# Reading an antibody interface with an HNH endonuclease

A tryptophan, with its broad two-ring side chain, sits in a helix at the site we are studying on an HNH endonuclease from Hyphomicrobiales. What should an antibody Fv offer it and the polar residues around it?

Target sequence: MPGTFRPKGAPSRKEQNREADDRRGSASKRGYNHRWSKARDTHLRRSPICIGCEAIGRTQAATVVDHVDPHHGDSAKFWDTSMWQSCCKWHHDSVKQQLEAMYAAGRIPLSELWLNSETAQRIATGLLG

Starting design: VH: QVQLQESGPGLVKPSETLSLTCTVSGFSIDGNLWHWVRQAPGKGLEWLGVINDFGFSEYNTPFTSRLTISVDTSKNQFSLKLSSVTAADTAVYYCARGYRDALDHWGQGTLVTVSS VL: EIVLTQSPDFQSVTPKEKVTITCRASQSIRDRLHWYQQKPDQSPKLLIKHATTLQSGIPSRFSGSGSGTDFTLTINSLEAEDAATYYCQQSNTGRLTFGQGTKLEIK

All structures and binding effects here are computed, with none measured at the bench. Binder residues carry HC for the heavy chain or LC for the light chain, and unprefixed residues belong to the target. Numbering is sequential along each chain. We compare each variant with the baseline, the best design up to that point.

## 1. HC R100W

HC R100, in CDR-H3, lies against S82, M83 and W114, and its backbone hydrogen-bonds to S82. Is tryptophan here likely to make the binder stickier?

Prediction: No, likely far less sticky. The variant has no reliable pose, so we cannot read its contacts. A rigid indole may simply not fit where a flexible arginine does.

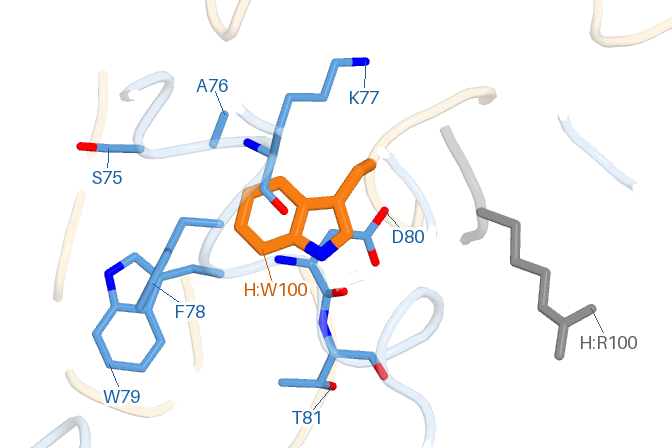
HC R100W laid onto the baseline pose near target K77, W79 and D80, with the old side chain gray, the new one orange and target residues blue. Throughout, dashed lines are the polar contacts of just the one model drawn; a bond that most other predictions lack is treated as absent in the text.

## 2. HC D101G

Next door, HC D101 forms a salt bridge with K77 and a backbone hydrogen bond to D80, though its charge sits close to the acidic D69 and D80. Should a glycine variant bind worse than the baseline?

Prediction: Yes, it should bind far worse. No dependable complex emerges. Losing the salt bridge and loosening the loop probably cost more than any relief from repulsion repays.

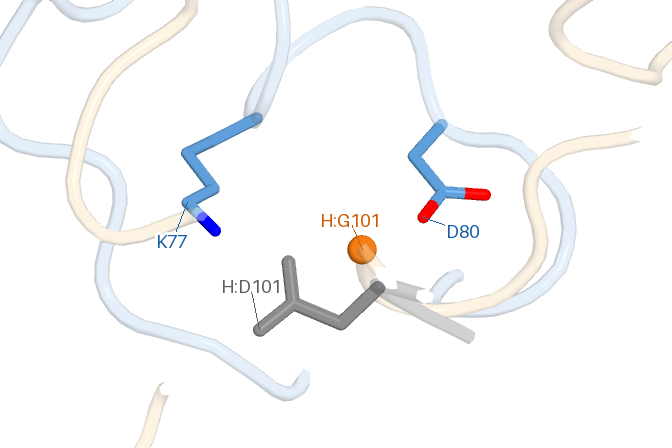
HC D101G laid onto the baseline pose, with target K77 and D80.

## 3. HC D30P

In CDR-H1, HC D30 makes a salt bridge with R46. Is binding preserved, improved or reduced with proline in its place?

Prediction: Preserved, and the baseline stands. Proline makes no lasting contact with the target, which suggests that this particular salt bridge contributes little.

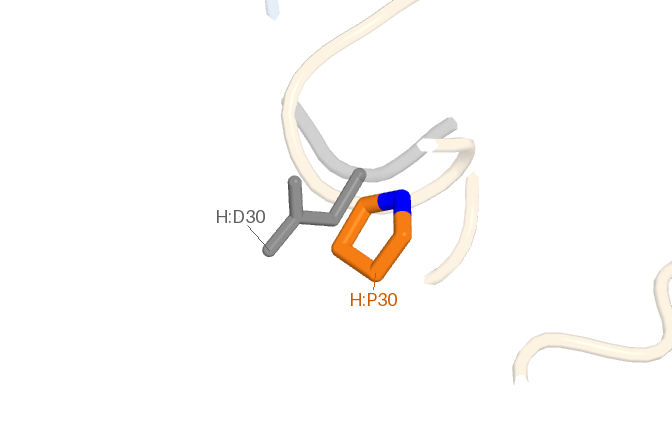
HC D30P, with the old binder laid onto the new pose and no target residue near enough to draw.

## 4. HC F54E

HC F54, in CDR-H2, rests against A39 and our tryptophan, W79. Would glutamate compromise the binder's hold?

Prediction: Yes, likely severely. The variant cannot be placed on the target with confidence. Presumably a carboxylate pays dearly for shedding water against a nonpolar patch.

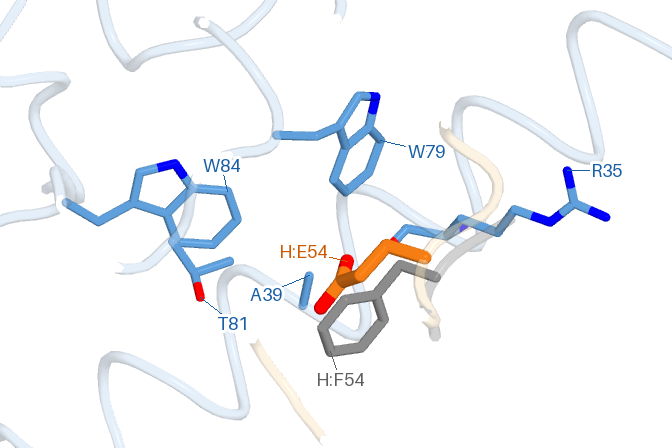
HC F54E laid onto the baseline pose among target R35, A39, W79, T81 and W84.

## 5. HC Y99T

HC Y99, in CDR-H3, leans on the loop residue S82. Does substituting threonine reduce affinity?

Prediction: Yes, computed affinity falls sharply. The pose is too uncertain to inspect, but a short, branched side chain plausibly cannot cover the surface that the ring does.

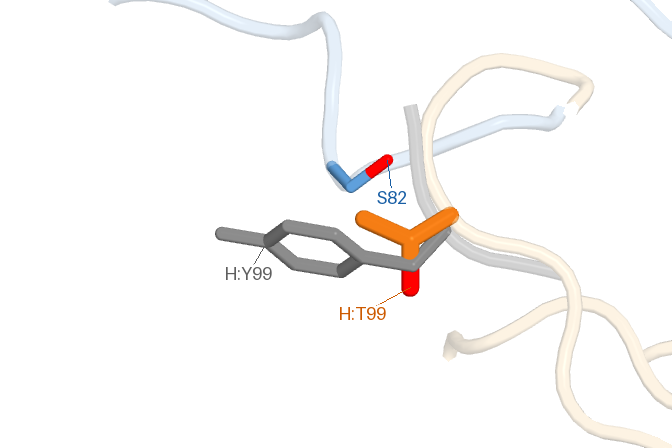
HC Y99T laid onto the baseline pose beside target S82.

## 6. HC L33T

HC L33, in CDR-H1, presses against D80. Is threonine likely to make the binder stickier?

Prediction: Yes, likely much stickier, and this variant becomes the baseline. Threonine still touches D80, but the pose shifts. The HC N32 backbone now hydrogen-bonds to T81, HC N52 bonds to the backbone of W79, and HC D30 settles against R46. A smaller, polar neighbor probably suits the charged D80 and lets the surrounding loops seat better.

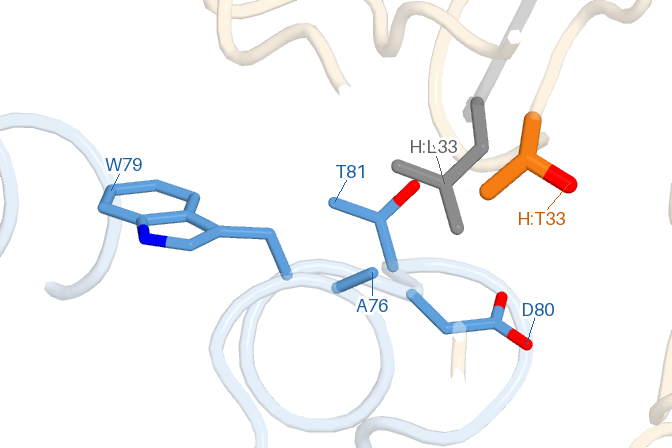
HC L33T with target A76, W79, D80 and T81.

## 7. LC D31L

LC D31, in CDR-L1, only grazes Y103 and L110. As we decide what to keep, should we expect leucine here to bind worse?

Prediction: No, about the same as the baseline, which we retain. Leucine finds no stable contact despite the hydrophobic residues nearby. Elsewhere, a close approach between the like charges of HC D101 and D80 disappears, without evident benefit.

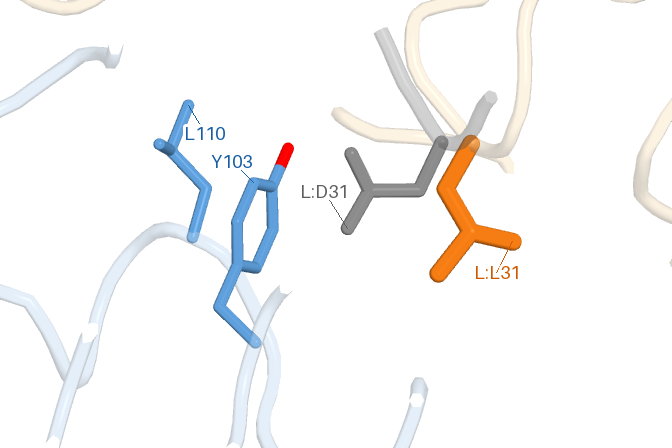
LC D31L with target Y103 and L110.

## 8. HC R100G

In this baseline, HC R100 lies against M83 and W114 and keeps its backbone bond to S82. Is binding preserved, improved or reduced with glycine?

Prediction: Greatly reduced. The binder adopts a different pose, with the glycine making a backbone-to-backbone hydrogen bond to G106. Since both tryptophan and glycine fare badly, the position seems to need arginine's slender reach, and perhaps its charge.

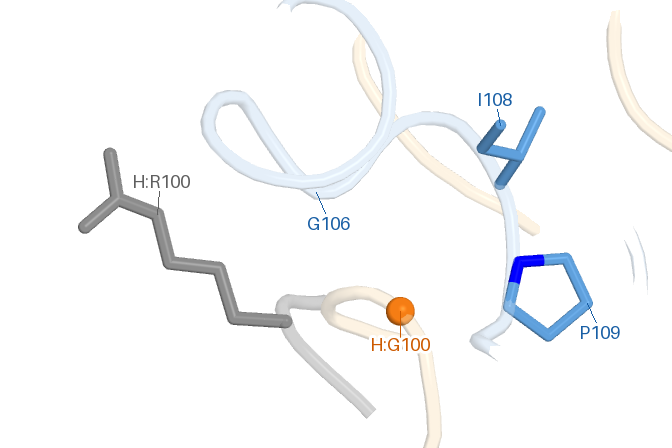
HC R100G, with the old binder laid onto the new pose near target G106, I108 and P109.

## 9. HC Y99K

We return to HC Y99 and its contact with S82. Would lysine compromise the hold?

Prediction: Yes, the hold would likely weaken. Lysine scarcely brushes S82. It has the length that threonine lacks, but a flexible chain appears to be a poor substitute for a flat ring.

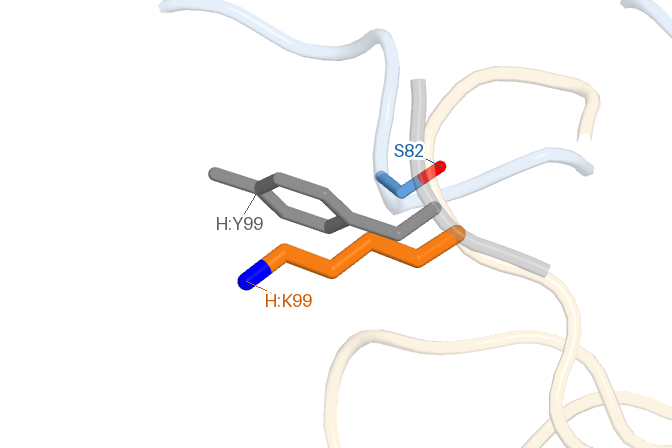
HC Y99K beside target S82.

## 10. HC G98R

HC G98, in CDR-H3, makes only glancing contact with S82. Does arginine here reduce affinity?

Prediction: Yes, modelled affinity decreases. Arginine lies against D80 and forms a salt bridge with it, but HC R100 loses M83 and HC E58 loses A76. LC R30 gains contact with Y103 while approaching the like-charged K77. The new salt bridge apparently does not repay these disturbances.

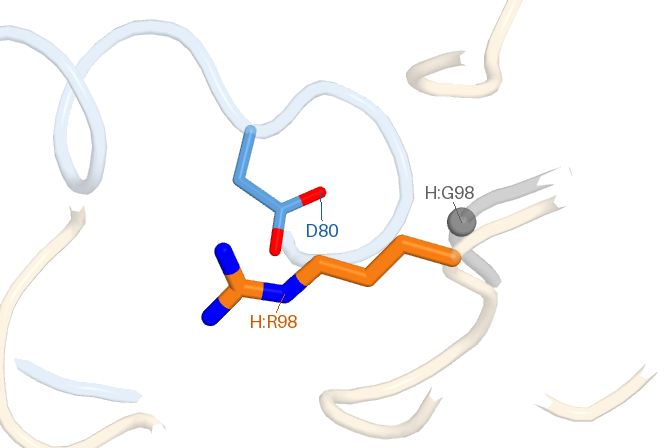
HC G98R beside target D80.

## 11. LC D31E

LC D31 is still at the fringe of Y103 and L110. Is glutamate likely to make the binder stickier?

Prediction: Yes, likely stickier, so the substitution joins HC L33T in the baseline. Glutamate rests against Y103 and hydrogen-bonds to it. One extra methylene seems to bring the carboxylate within reach, making a bond that leucine's side chain cannot offer.

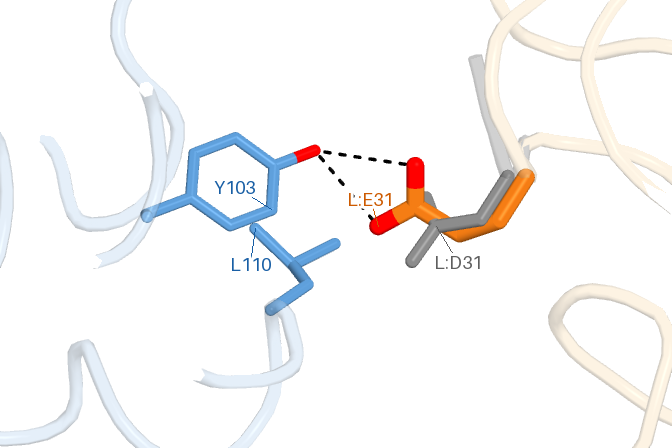
LC D31E with target Y103 and L110.

## 12. HC G31I

HC G31, in CDR-H1, skims R46, T81 and S82. Should an isoleucine variant bind worse than the baseline?

Prediction: Yes, it is expected to bind far worse. Isoleucine itself hardly engages R46 and T81, and the larger changes appear in CDR-H2. HC D53 loses its salt bridge with R46, HC F56 loses R35 and HC E58 loses A76, although the HC F54 backbone gains a hydrogen bond to R35. The added nonpolar bulk may unsettle the neighboring loop.

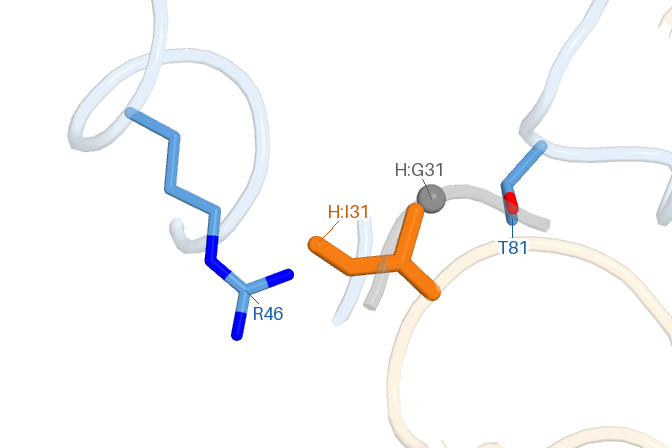
HC G31I with target R46 and T81.

## 13. HC D53E

HC D53, in CDR-H2, pairs its charge with R46. Is binding preserved, improved or reduced with glutamate?

Prediction: Improved, and we carry this substitution into the baseline too. Glutamate keeps the salt bridge while also touching T81 and hydrogen-bonding to it. The longer side chain probably lets one acid serve two partners.

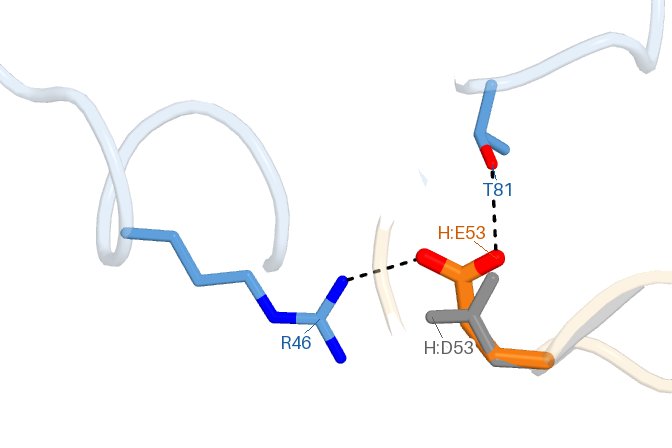
HC D53E with target R46 and T81.

## 14. HC F54L

HC F54 now nestles among A39, T42, W79, T81 and W84. Would leucine compromise the hold?

Prediction: Yes, likely so. Of those five partners, leucine keeps only A39 and W79. Its backbone bonds to R35 and HC R100 gains packing against S82, but HC E53 loses its R46 salt bridge and T81 packing, and HC N32 loses its bond to T81. Taken with the glutamate variant, this suggests a patch that wants a side chain both nonpolar and broad.

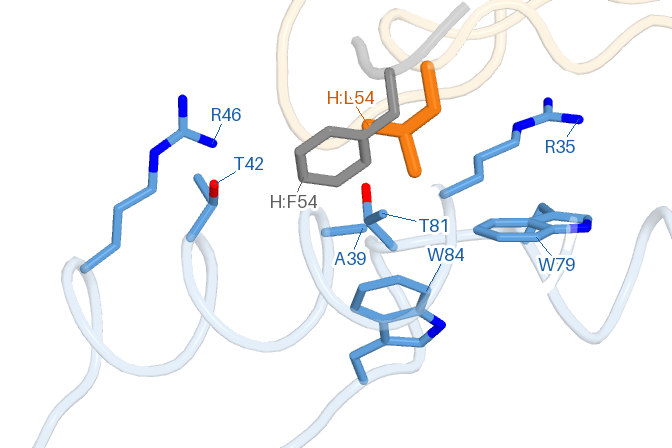
HC F54L among target R35, A39, T42, R46, W79, T81 and W84.

## 15. HC Y99F

HC Y99 still rests on S82, and phenylalanine removes only its hydroxyl. Does that reduce affinity?

Prediction: No, computed affinity seems steady, and the baseline keeps tyrosine. Phenylalanine maintains the S82 contact, and HC R100 also settles against that serine. Set beside threonine and lysine, this points to the ring as the useful part.

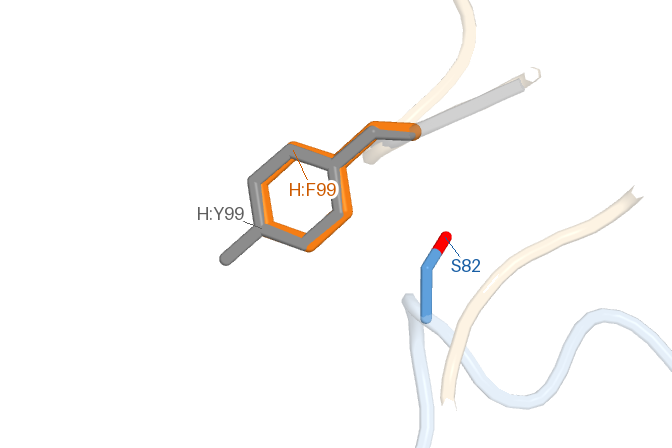
HC Y99F beside target S82.

## 16. HC G31T

HC G31 now lightly brushes T81 and S82. Is threonine likely to make the binder stickier?

Prediction: No, likely unchanged, so glycine stays. Threonine makes only marginal contact with R46, T81 and S82, and HC N32 loses its backbone bond to T81. Being smaller and more polar may make it easier to accommodate than isoleucine, though the two are tested on different baselines.

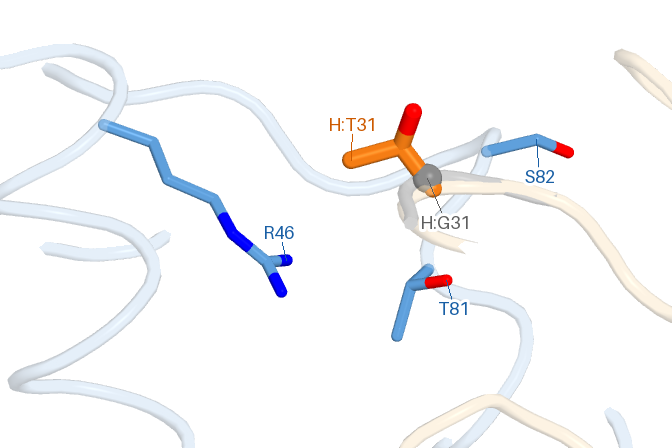
HC G31T with target R46, T81 and S82.

## What does this target want from a binder?

The best design is HC L33T + HC D53E + LC D31E. It is predicted to bind far better than the start, and its interface is modelled with confidence.

Final design: VH: QVQLQESGPGLVKPSETLSLTCTVSGFSIDGNTWHWVRQAPGKGLEWLGVINEFGFSEYNTPFTSRLTISVDTSKNQFSLKLSSVTAADTAVYYCARGYRDALDHWGQGTLVTVSS VL: EIVLTQSPDFQSVTPKEKVTITCRASQSIRERLHWYQQKPDQSPKLLIKHATTLQSGIPSRFSGSGSGTDFTLTINSLEAEDAATYYCQQSNTGRLTFGQGTKLEIK

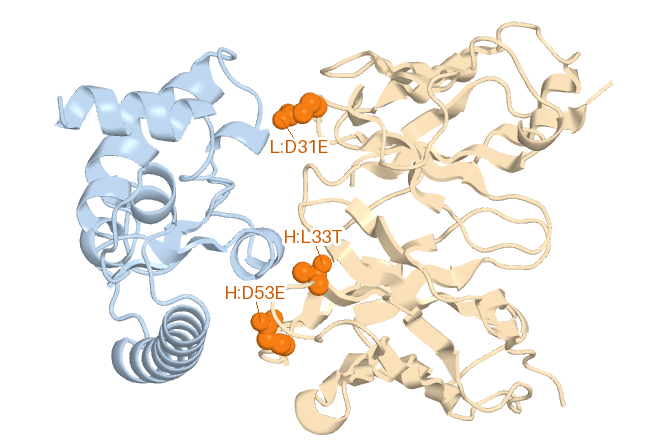
The whole final complex, with the target pale blue, the binder pale orange and the side chains that differ from the start as orange spheres.

The predictions favor aromatic rings in two places: phenylalanine at HC 54 against the W79 patch, and tyrosine or phenylalanine at HC 99 against S82. They also favor keeping HC R100 along M83 and W114, and HC D101 paired with K77.

Around that core, they favor polar side chains of well-matched length: a small threonine at HC 33 beside D80, glutamate at HC 53 reaching both R46 and T81, and glutamate at LC 31 reaching Y103.

HC 30 tolerates proline and HC 31 tolerates threonine, with no predicted gain. The changes to avoid are removing either ring, replacing the charged CDR-H3 pair, and putting isoleucine at HC 31 or arginine at HC 98, where added bulk appears to cost contacts elsewhere.